# Fitting a nanobody to Mlr3986

The site on Mlr3986, a protein from Bacillota, posed a problem of mixed chemistry. Nonpolar side chains on a helix and neighboring strands lay among aspartates and other polar groups, so a binder had to cover greasy surface without leaving charges buried and unpaired. The effects described here came from a structure prediction model, and binding was never measured.

Target sequence: MFDEFDDKEITKNQDGSFTVTTSLPEAITTYFQASNSYDSNLLAKCFAEDAILYDDGQNYHGPSAIKAHIIVANNDLLVKTDITNAIEKNSEMVITATLSGNFDGSPVALDYYFTMKDQKIVMLKIILAGD

Starting nanobody (VHH): EVQLLESGGGEVQPGGSLRLSCAASGFTLGEHHMSWYRQAPGKQREWVSVIEKSGGTDYAESVKGRFTISRDNAKNTLYLQMSSLRAEDTAVYYCAKGASITGLSKSYWGQGTLVTVKP

Folding the sequences together gives this model.
């Protein structure tokens, strides 16, 4: 388990709290900013030309397909995503975030597994947090 | 209740053109990003095009320059104009509202409309 600390959320943890202070790669912070603002052009710019997004059993290839997928999903959910933890693990940046919106079971936690290449996102895997 | 109804598919010769329509009800189409997908026999469903709420458009590389997505907000209808059709464009075409960020977004799909480009 990883320790976590976030200025938005939990500080007292036994097995997963770390200070997430500074150095999220810029493409990752921009990803969440663009997703929350529904800015499809900015969202696409976060991704390498050969990037792959995995969501719910499907892969989306390239910035255009990836931004299209994310924006289409956000239309119905009216979502706001708040980062609650960030850990570097096995050469991936693992971001836990709370997704709130107009859907059954809101809010939920998601884990985002980012792989970076040349300061762009080359792989993003999104799964439900917590086992 | 959200419903999407595709039409306009059919058989066409290579190099030909077709216009697909997707009539939407239960929501205001122009307030959402809308997409076309297609699924060829034995293949995974693949993304074809999107029109954003702002009116911006984008396309899969395999169709760029040949397909045009558009909408008529007064008729609440999405279109896909297809030209220079090739055999590899043969598929069932679906319009879509929503997608799955890990199953949380309800996906709304039409029944699909079959496009067949003769070899």
């Amino acid at each position: 388990m990883f320790d976590e600390f976030d200025d938005k959320e939990i500080t007292k943890n036994q097995d997963g709290s770390f200070t997430v202070t500074t150095s999220l790669p810029e493409a990752i912070t921009t990803y969440f900013q663009a997703s929350n603002s529904y800015d499809s052009n900015l969202l696409a710019k976060c991704f390498a030309e050969d990037a792959i997004l995995y969501d719910d059993g499907q892969n989306y290839h390239g910035p255009s397909a990836i931004k299209a997928h994310i924006i289409v999903a956000n239309n119905d959910l009216l979502v706001k995503t708040d980062i609650t933890n960030a850990i570097e693990k096995n050469s991936e940046m693992v971001i836990t975030a709370t997704l709130s919106g107009n859907f059954d079971g809101s809010p939920v936690a998601l884990d985002y597994y980012f792989t970076m290449k040349d300061q762009k996102i080359v792989m993003l895997k999104i799964i439900l947090a917590g086992d | 209740e959200v419903q999407l109804l595709e039409s306009g598919g059919g058989e066409v010769q290579p190099g030909g053109s077709l216009r697909l329509s997707c009539a939407a009800s239960g929501f205001t189409l122009g307030e959402h990003h809308m997409s076309w997908y297609r699924q060829a026999p034995g293949k995974q469903r693949e993304w074809v095009s999107v029109i954003e709420k702002s009116g911006g458009t984008d396309y899969a590389e395999s169709v760029k320059g040949r397909f045009t997505i558009s909408r008529d907000n007064a008729k609440n209808t999405l279109y896909l104009q297809m030209s220079s059709l090739r055999a590899e464009d043969t598929a069932v075409y679906y319009c879509a509202k929503g997608a799955s960020i890990t199953g949380l977004s309800k996906s709304y799909w039409g029944q699909g409309t079959l496009v067949t480009v003769k070899p």

Numbering runs sequentially along each chain and follows no antibody scheme. Each design was made from the best one so far, called the working design, by mutating the nanobody's binding loops, CDR1 to CDR3.

## CDR2 and CDR3 along the helix and strands

The first design combined E52Y in CDR2 with G98L in CDR3. Glu52 had formed a hydrogen bond with target Ser40, while Gly98 had only grazed target Val72. The pair ranked lower than the start and was dropped. No reliable binding pose emerged, and this design alone could not show which mutation was responsible.

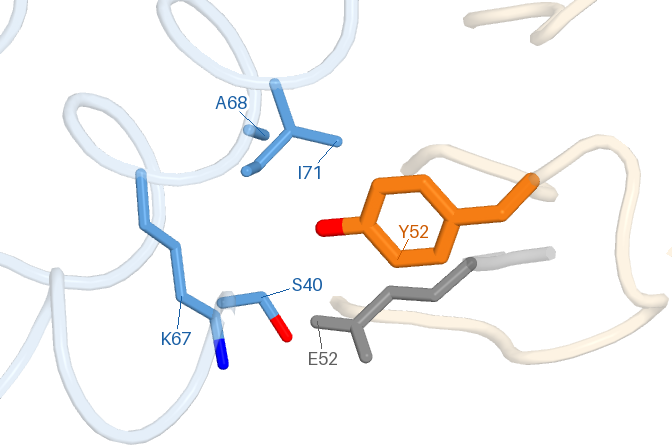
E52Y is shown near target Ser40, Lys67, Ala68 and Ile71, with the old side chain gray, the new one orange and target residues blue. Here and below, any dashes link polar atoms that lie close in one sampled model; a bond that most other predictions lack is treated as absent in the text.

T102S removed a methyl group in CDR3. Thr102 had hydrogen-bonded to target Asp55 and the backbone of Ile126, and had rested against Ile127 and Leu128. Predicted affinity rose, making this the working design. Serine kept the hydrogen bonds but gave up the packing. Binder Ile101 also lost its backbone bond to target Asp55, and binder Leu104 its contact with target Leu77. These losses did not explain the gain.

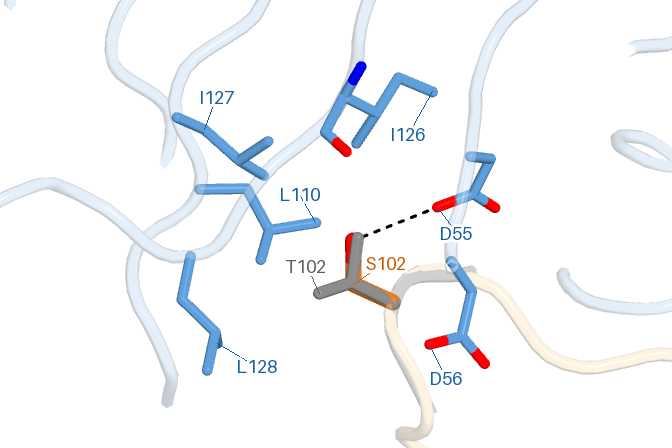
T102S is shown with target Asp55, Ile126, Ile127 and Leu128.

S100I put a branched, nonpolar side chain in place of Ser100, whose backbone had hydrogen-bonded to target His69. The mutation was predicted to weaken binding greatly and was discarded. The complex could not be modelled with confidence, but isoleucine may have been too bulky or too greasy beside target Asp56 and His69.

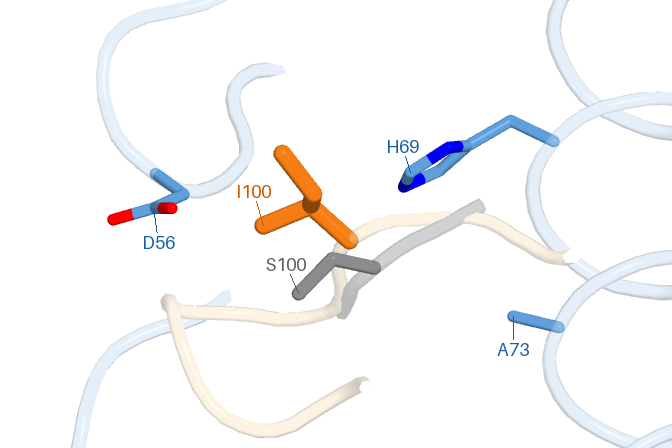
S100I is shown with target Asp56, His69 and Ala73.

In CDR2, D58N replaced an aspartate that had made a hydrogen bond to target Ser64 and a salt bridge with Lys67. This design ranked far lower and was set aside, with no dependable pose to inspect. Because asparagine is close to aspartate in shape but uncharged, the likely cause was the lost attraction to the lysine.

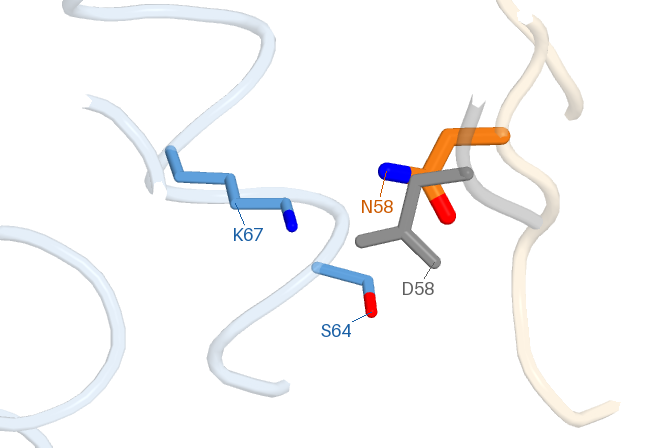
D58N is shown with target Ser64 and Lys67.

G98F added an aromatic ring where Gly98 had lightly brushed target Val72 and Asp76. Predicted affinity fell sharply, so glycine stayed. The nanobody's placement became uncertain, perhaps because the ring had no room or because CDR3 could not hold its shape around so large a residue.

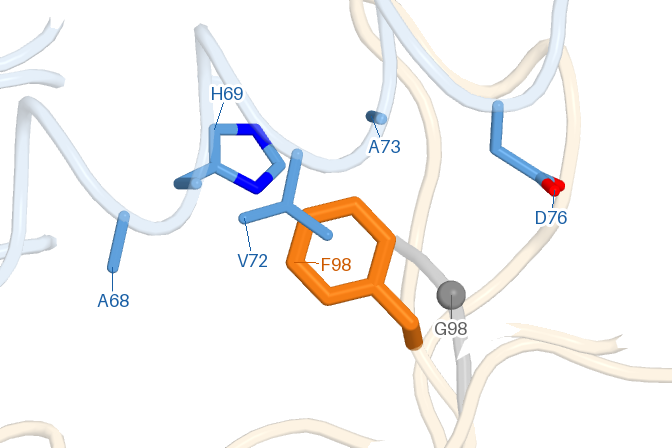
G98F is shown with target His69, Val72, Ala73 and Asp76.

E52Y was next made alone, in a working design where Glu52 no longer had any consistent target contact. It was predicted to be beneficial and was carried forward. Tyr52 lay against target Ile71, probably covering nonpolar helix surface that a carboxylate suited poorly. This pointed to G98L as the liability in the first design, although the two backgrounds differed at position 102.

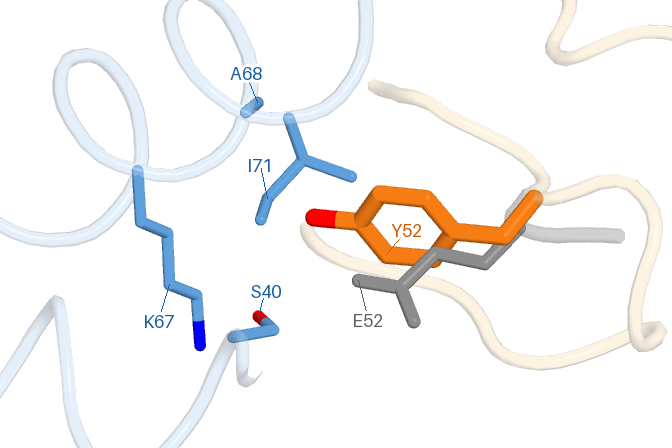
E52Y is shown with target Ser40, Lys67, Ala68 and Ile71.

K53P and A99S came together. Lys53 had hydrogen-bonded to target Asn75, and Ala99 had nestled against target Val72 and Ala73. The design ranked far lower and was not kept. It yielded no trustworthy pose. Proline could have removed the hydrogen bond or distorted CDR2, and serine could have brought a hydroxyl onto a nonpolar patch, but their effects could not be separated.

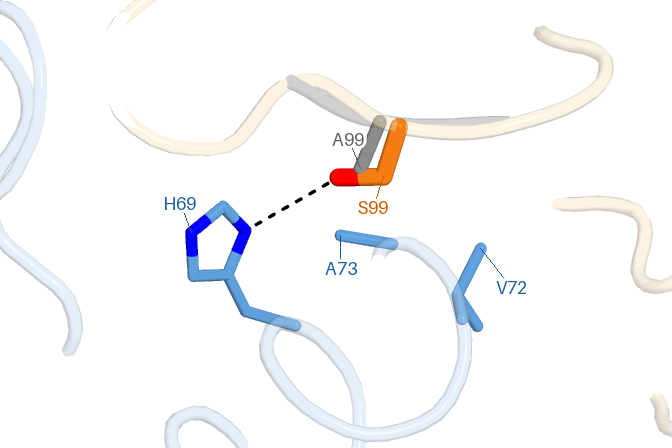
A99S is shown with target His69, Val72 and Ala73.

## The nonpolar patch and the margins of the helix

I101F enlarged a CDR3 residue that had touched both Ala73 on the target helix and Ile126 on a strand. The mutation was predicted to be neutral, and isoleucine was retained. Phenylalanine kept those contacts and also reached target Leu99 and Leu110, while binder Ser100 lost its backbone bond to target His69. The added packing may have been offset by a shift in the loop.

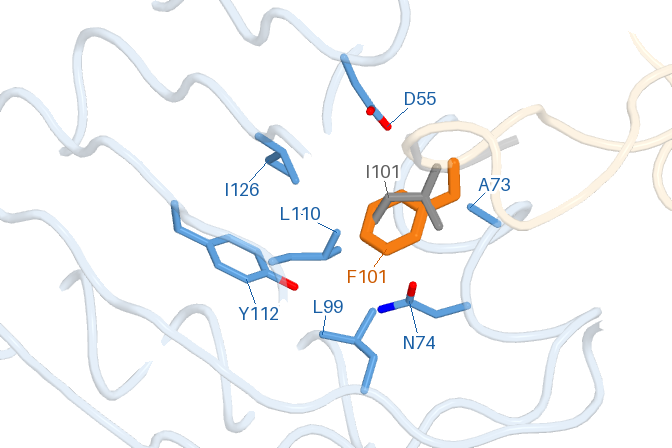
I101F is shown with target Ala73, Leu99, Leu110 and Ile126.

Y59Q changed a CDR2 tyrosine that had only skimmed target Ser64. Predicted affinity held about steady, and the working design stayed as it was. Glutamine made similarly faint contact, suggesting that this position contributed little to the interface.

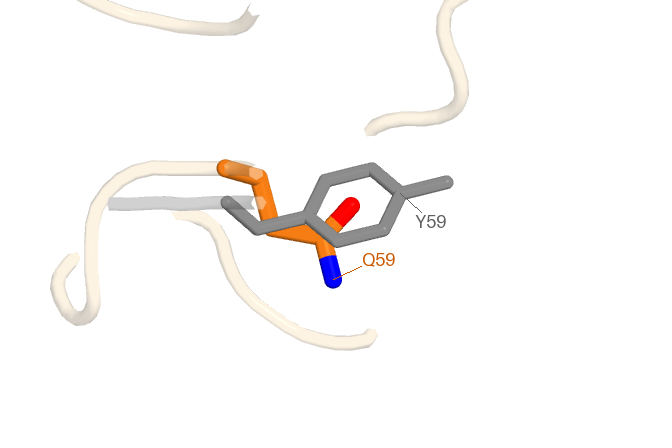
Y59Q is shown with no target residue close enough to draw.

G98A added a methyl group at the glycine lying at the fringe of target Val72 and Asp76. The design ranked about the same and was not adopted. Alanine remained in marginal contact with those residues. Binder Ile101 gained contact with target Leu99, while binder Ser100 lost its bond to target His69 and binder Ser105 its contact with target Leu77. Together with the leucine and phenylalanine designs, this suggested that position 98 had room only for a small residue.

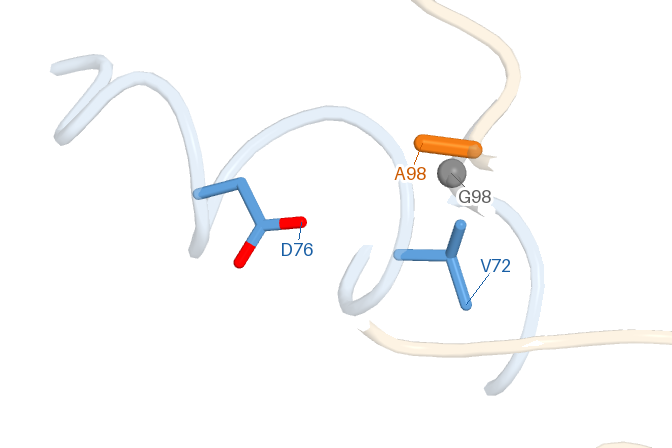
G98A is shown with target Val72 and Asp76.

S100V and I101T altered adjacent residues. In the working design, Ser100 had hydrogen-bonded to target Asp56 and, through its backbone, to His69, while Ile101 had leaned on target Ala73 and Ile126. The pair was predicted to be strongly deleterious and was dropped. Val100 made only glancing contacts, Thr101 kept Ile126 but lost Ala73, and binder Ser105 parted from target Leu77. Either mutation could have mattered, though the result echoed S100I, which also put a branched, nonpolar residue in place of serine.

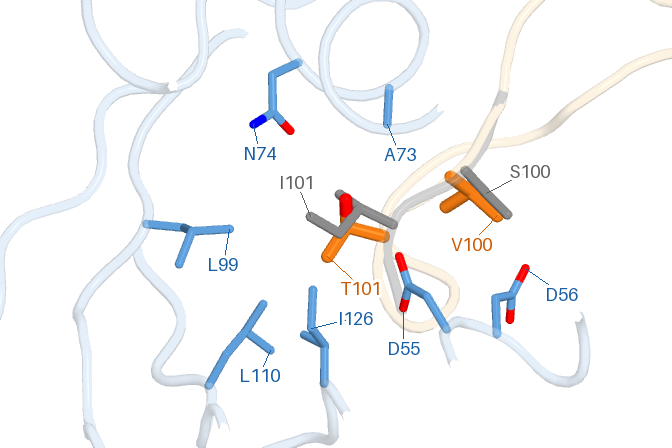
S100V and I101T are shown with target Asp55, Asp56, Ala73 and Ile126.

## The far side of CDR3 and the neighboring loops

S102T restored threonine, and S105H accompanied it. Ser102 had bonded to target Asp55 through both backbone and side chain, and Ser105 had sat against target Leu77. The combination was predicted to strengthen binding and became the working design. Thr102 kept only the backbone bond but met target Leu110, Ile126 and Ile127, while His105 stayed against Leu77. Binder Ser100 lost its bonds to target Asp56 and His69. Better nonpolar coverage may have outweighed these losses. Since serine had earlier outranked threonine at 102, the gain plausibly involved histidine or the pairing, but S105H was never tested alone.

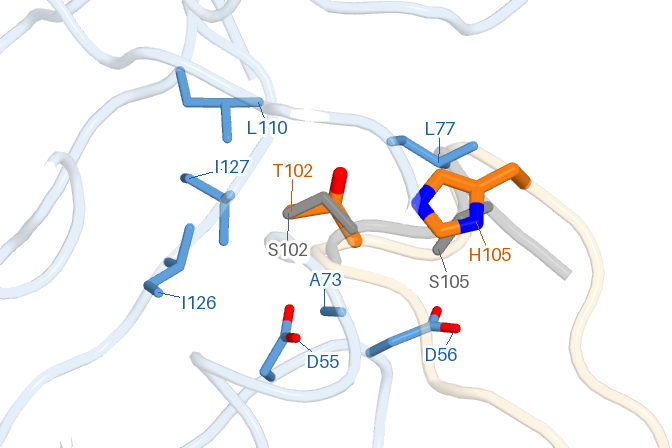
S102T and S105H are shown with target Asp55, Leu77, Leu110, Ile126 and Ile127.

T102R introduced a long, positive side chain where Thr102 had held target Asp55 by a backbone bond and touched Leu110, Ile126 and Ile127. Predicted affinity fell, and threonine remained. Arginine preserved those contacts and reached target Asp56, but binder Gly103 lost its backbone bond to that aspartate. Disturbing the loop may have cost more than the opposite charges repaid.

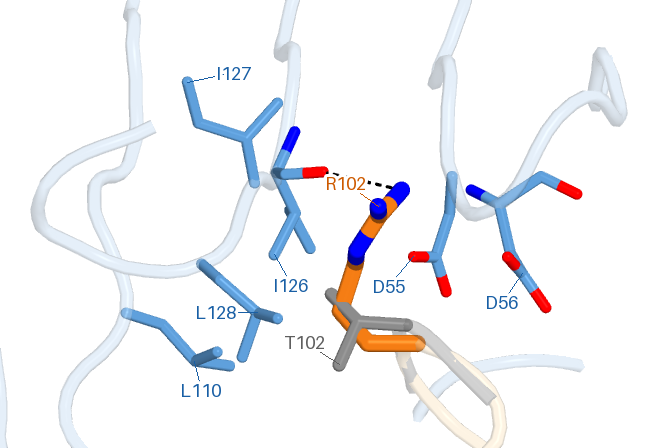
T102R is shown with target Asp55, Asp56, Leu110, Ile126 and Ile127.

Y52G was paired with T102V. Tyr52 had covered target Ile71, and Thr102 had engaged target Asp55 and the nonpolar strand residues. The design ranked far lower and was discarded. No credible pose was obtained. Losing the aromatic ring was a plausible cause, given the E52Y result, but replacing threonine's hydroxyl with a methyl could also have contributed.

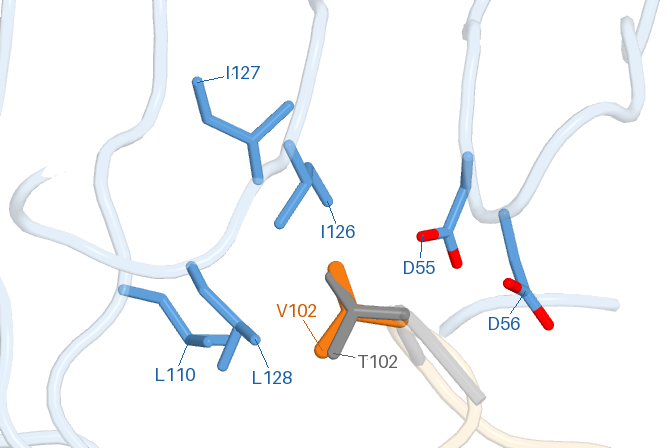
T102V is shown with target Asp55, Leu110, Ile126 and Ile127.

Y59Q was tried again in the newer working design, where Tyr59 still scarcely reached target Ser64. The ranking was essentially unchanged, so tyrosine stayed. Gln59 was just as peripheral, again consistent with a minor role for this side chain.

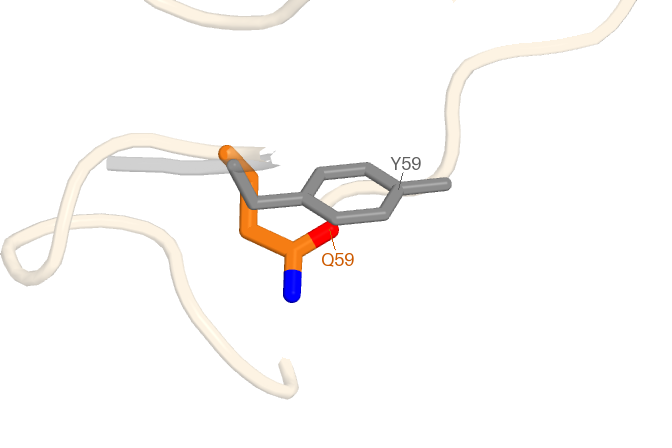
Y59Q is shown without target residues, as none lay near enough.

E31S in CDR1 was combined with H105L. Glu31 had made only slight contact with target Asp76, and His105 had rested on target Leu77. The pair was predicted to be neutral and was not carried forward. Leu105 touched target Ala73 and Phe103 as well as Leu77. Binder His32 gained a hydrogen bond to target Asp76, and target His69 gained a bond from the binder's Ser100 backbone and contact with Ile101. The richer contacts did not explain the flat outcome, and opposing effects of the two mutations could not be excluded.

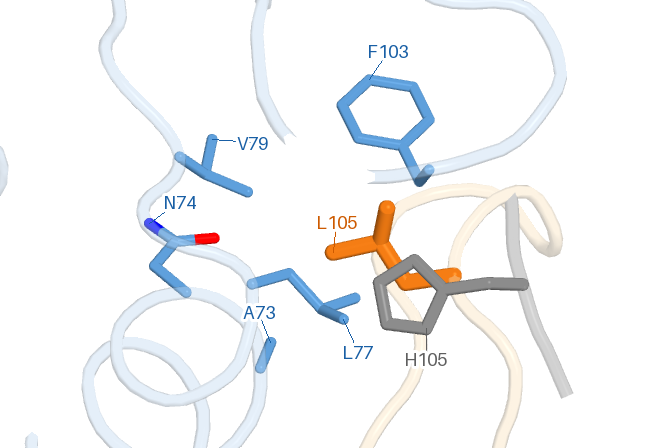
H105L is shown with target Ala73, Leu77 and Phe103.

## The whole interface

The best design overall was the one produced by S102T and S105H: EVQLLESGGGEVQPGGSLRLSCAASGFTLGEHHMSWYRQAPGKQREWVSVIYKSGGTDYAESVKGRFTISRDNAKNTLYLQMSSLRAEDTAVYYCAKGASITGLHKSYWGQGTLVTVKP

It ranked far higher than the start, and its interface was predicted with confidence. Because position 102 had returned to threonine, it differed from the start only by E52Y and S105H.

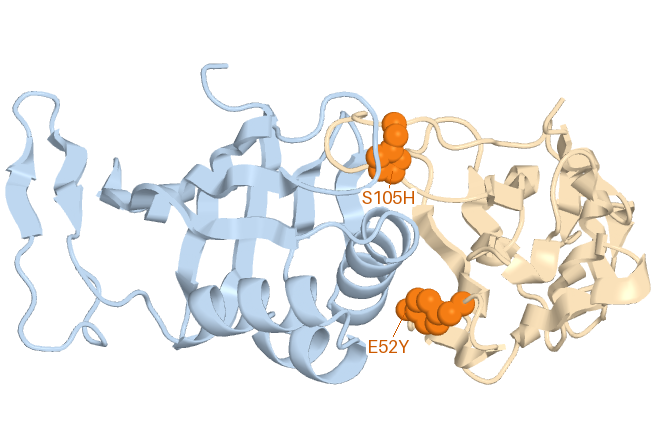
The final complex is shown with the target pale blue, the binder pale orange and side chains that differ from the start as orange spheres.

Along the target helix, the predictions favored nonpolar cover flanked by complementary charges. Binder Tyr52 supplied an aromatic ring for target Ile71, and binder Asp58 a negative charge for target Lys67. In the modelled complex, binder Ala99 fitted against target Val72 and Ala73, and binder Lys53 paired with target Asp76, though neither was varied alone. The binder's His33 and framework Gln44, Arg45 and Trp47 also contacted the target but were never mutated.

In CDR3, the predictions favored glycine or alanine at 98, serine at 100, and a sizable hydrophobic residue, isoleucine or phenylalanine, at 101. Serine or threonine suited 102, where the loop's backbone ran past target Asp55 and Asp56. Histidine at 105 covered target Leu77, and leucine was comparable when paired with E31S.

The predictions argued against bulk at 98, branched nonpolar residues at 100, arginine at 102 and removing the charge at 58, as well as the pairs K53P with A99S and Y52G with T102V. Overall, they favored covering the target's nonpolar surface while keeping the Lys67 salt bridge and leaving the tight positions of CDR3 small.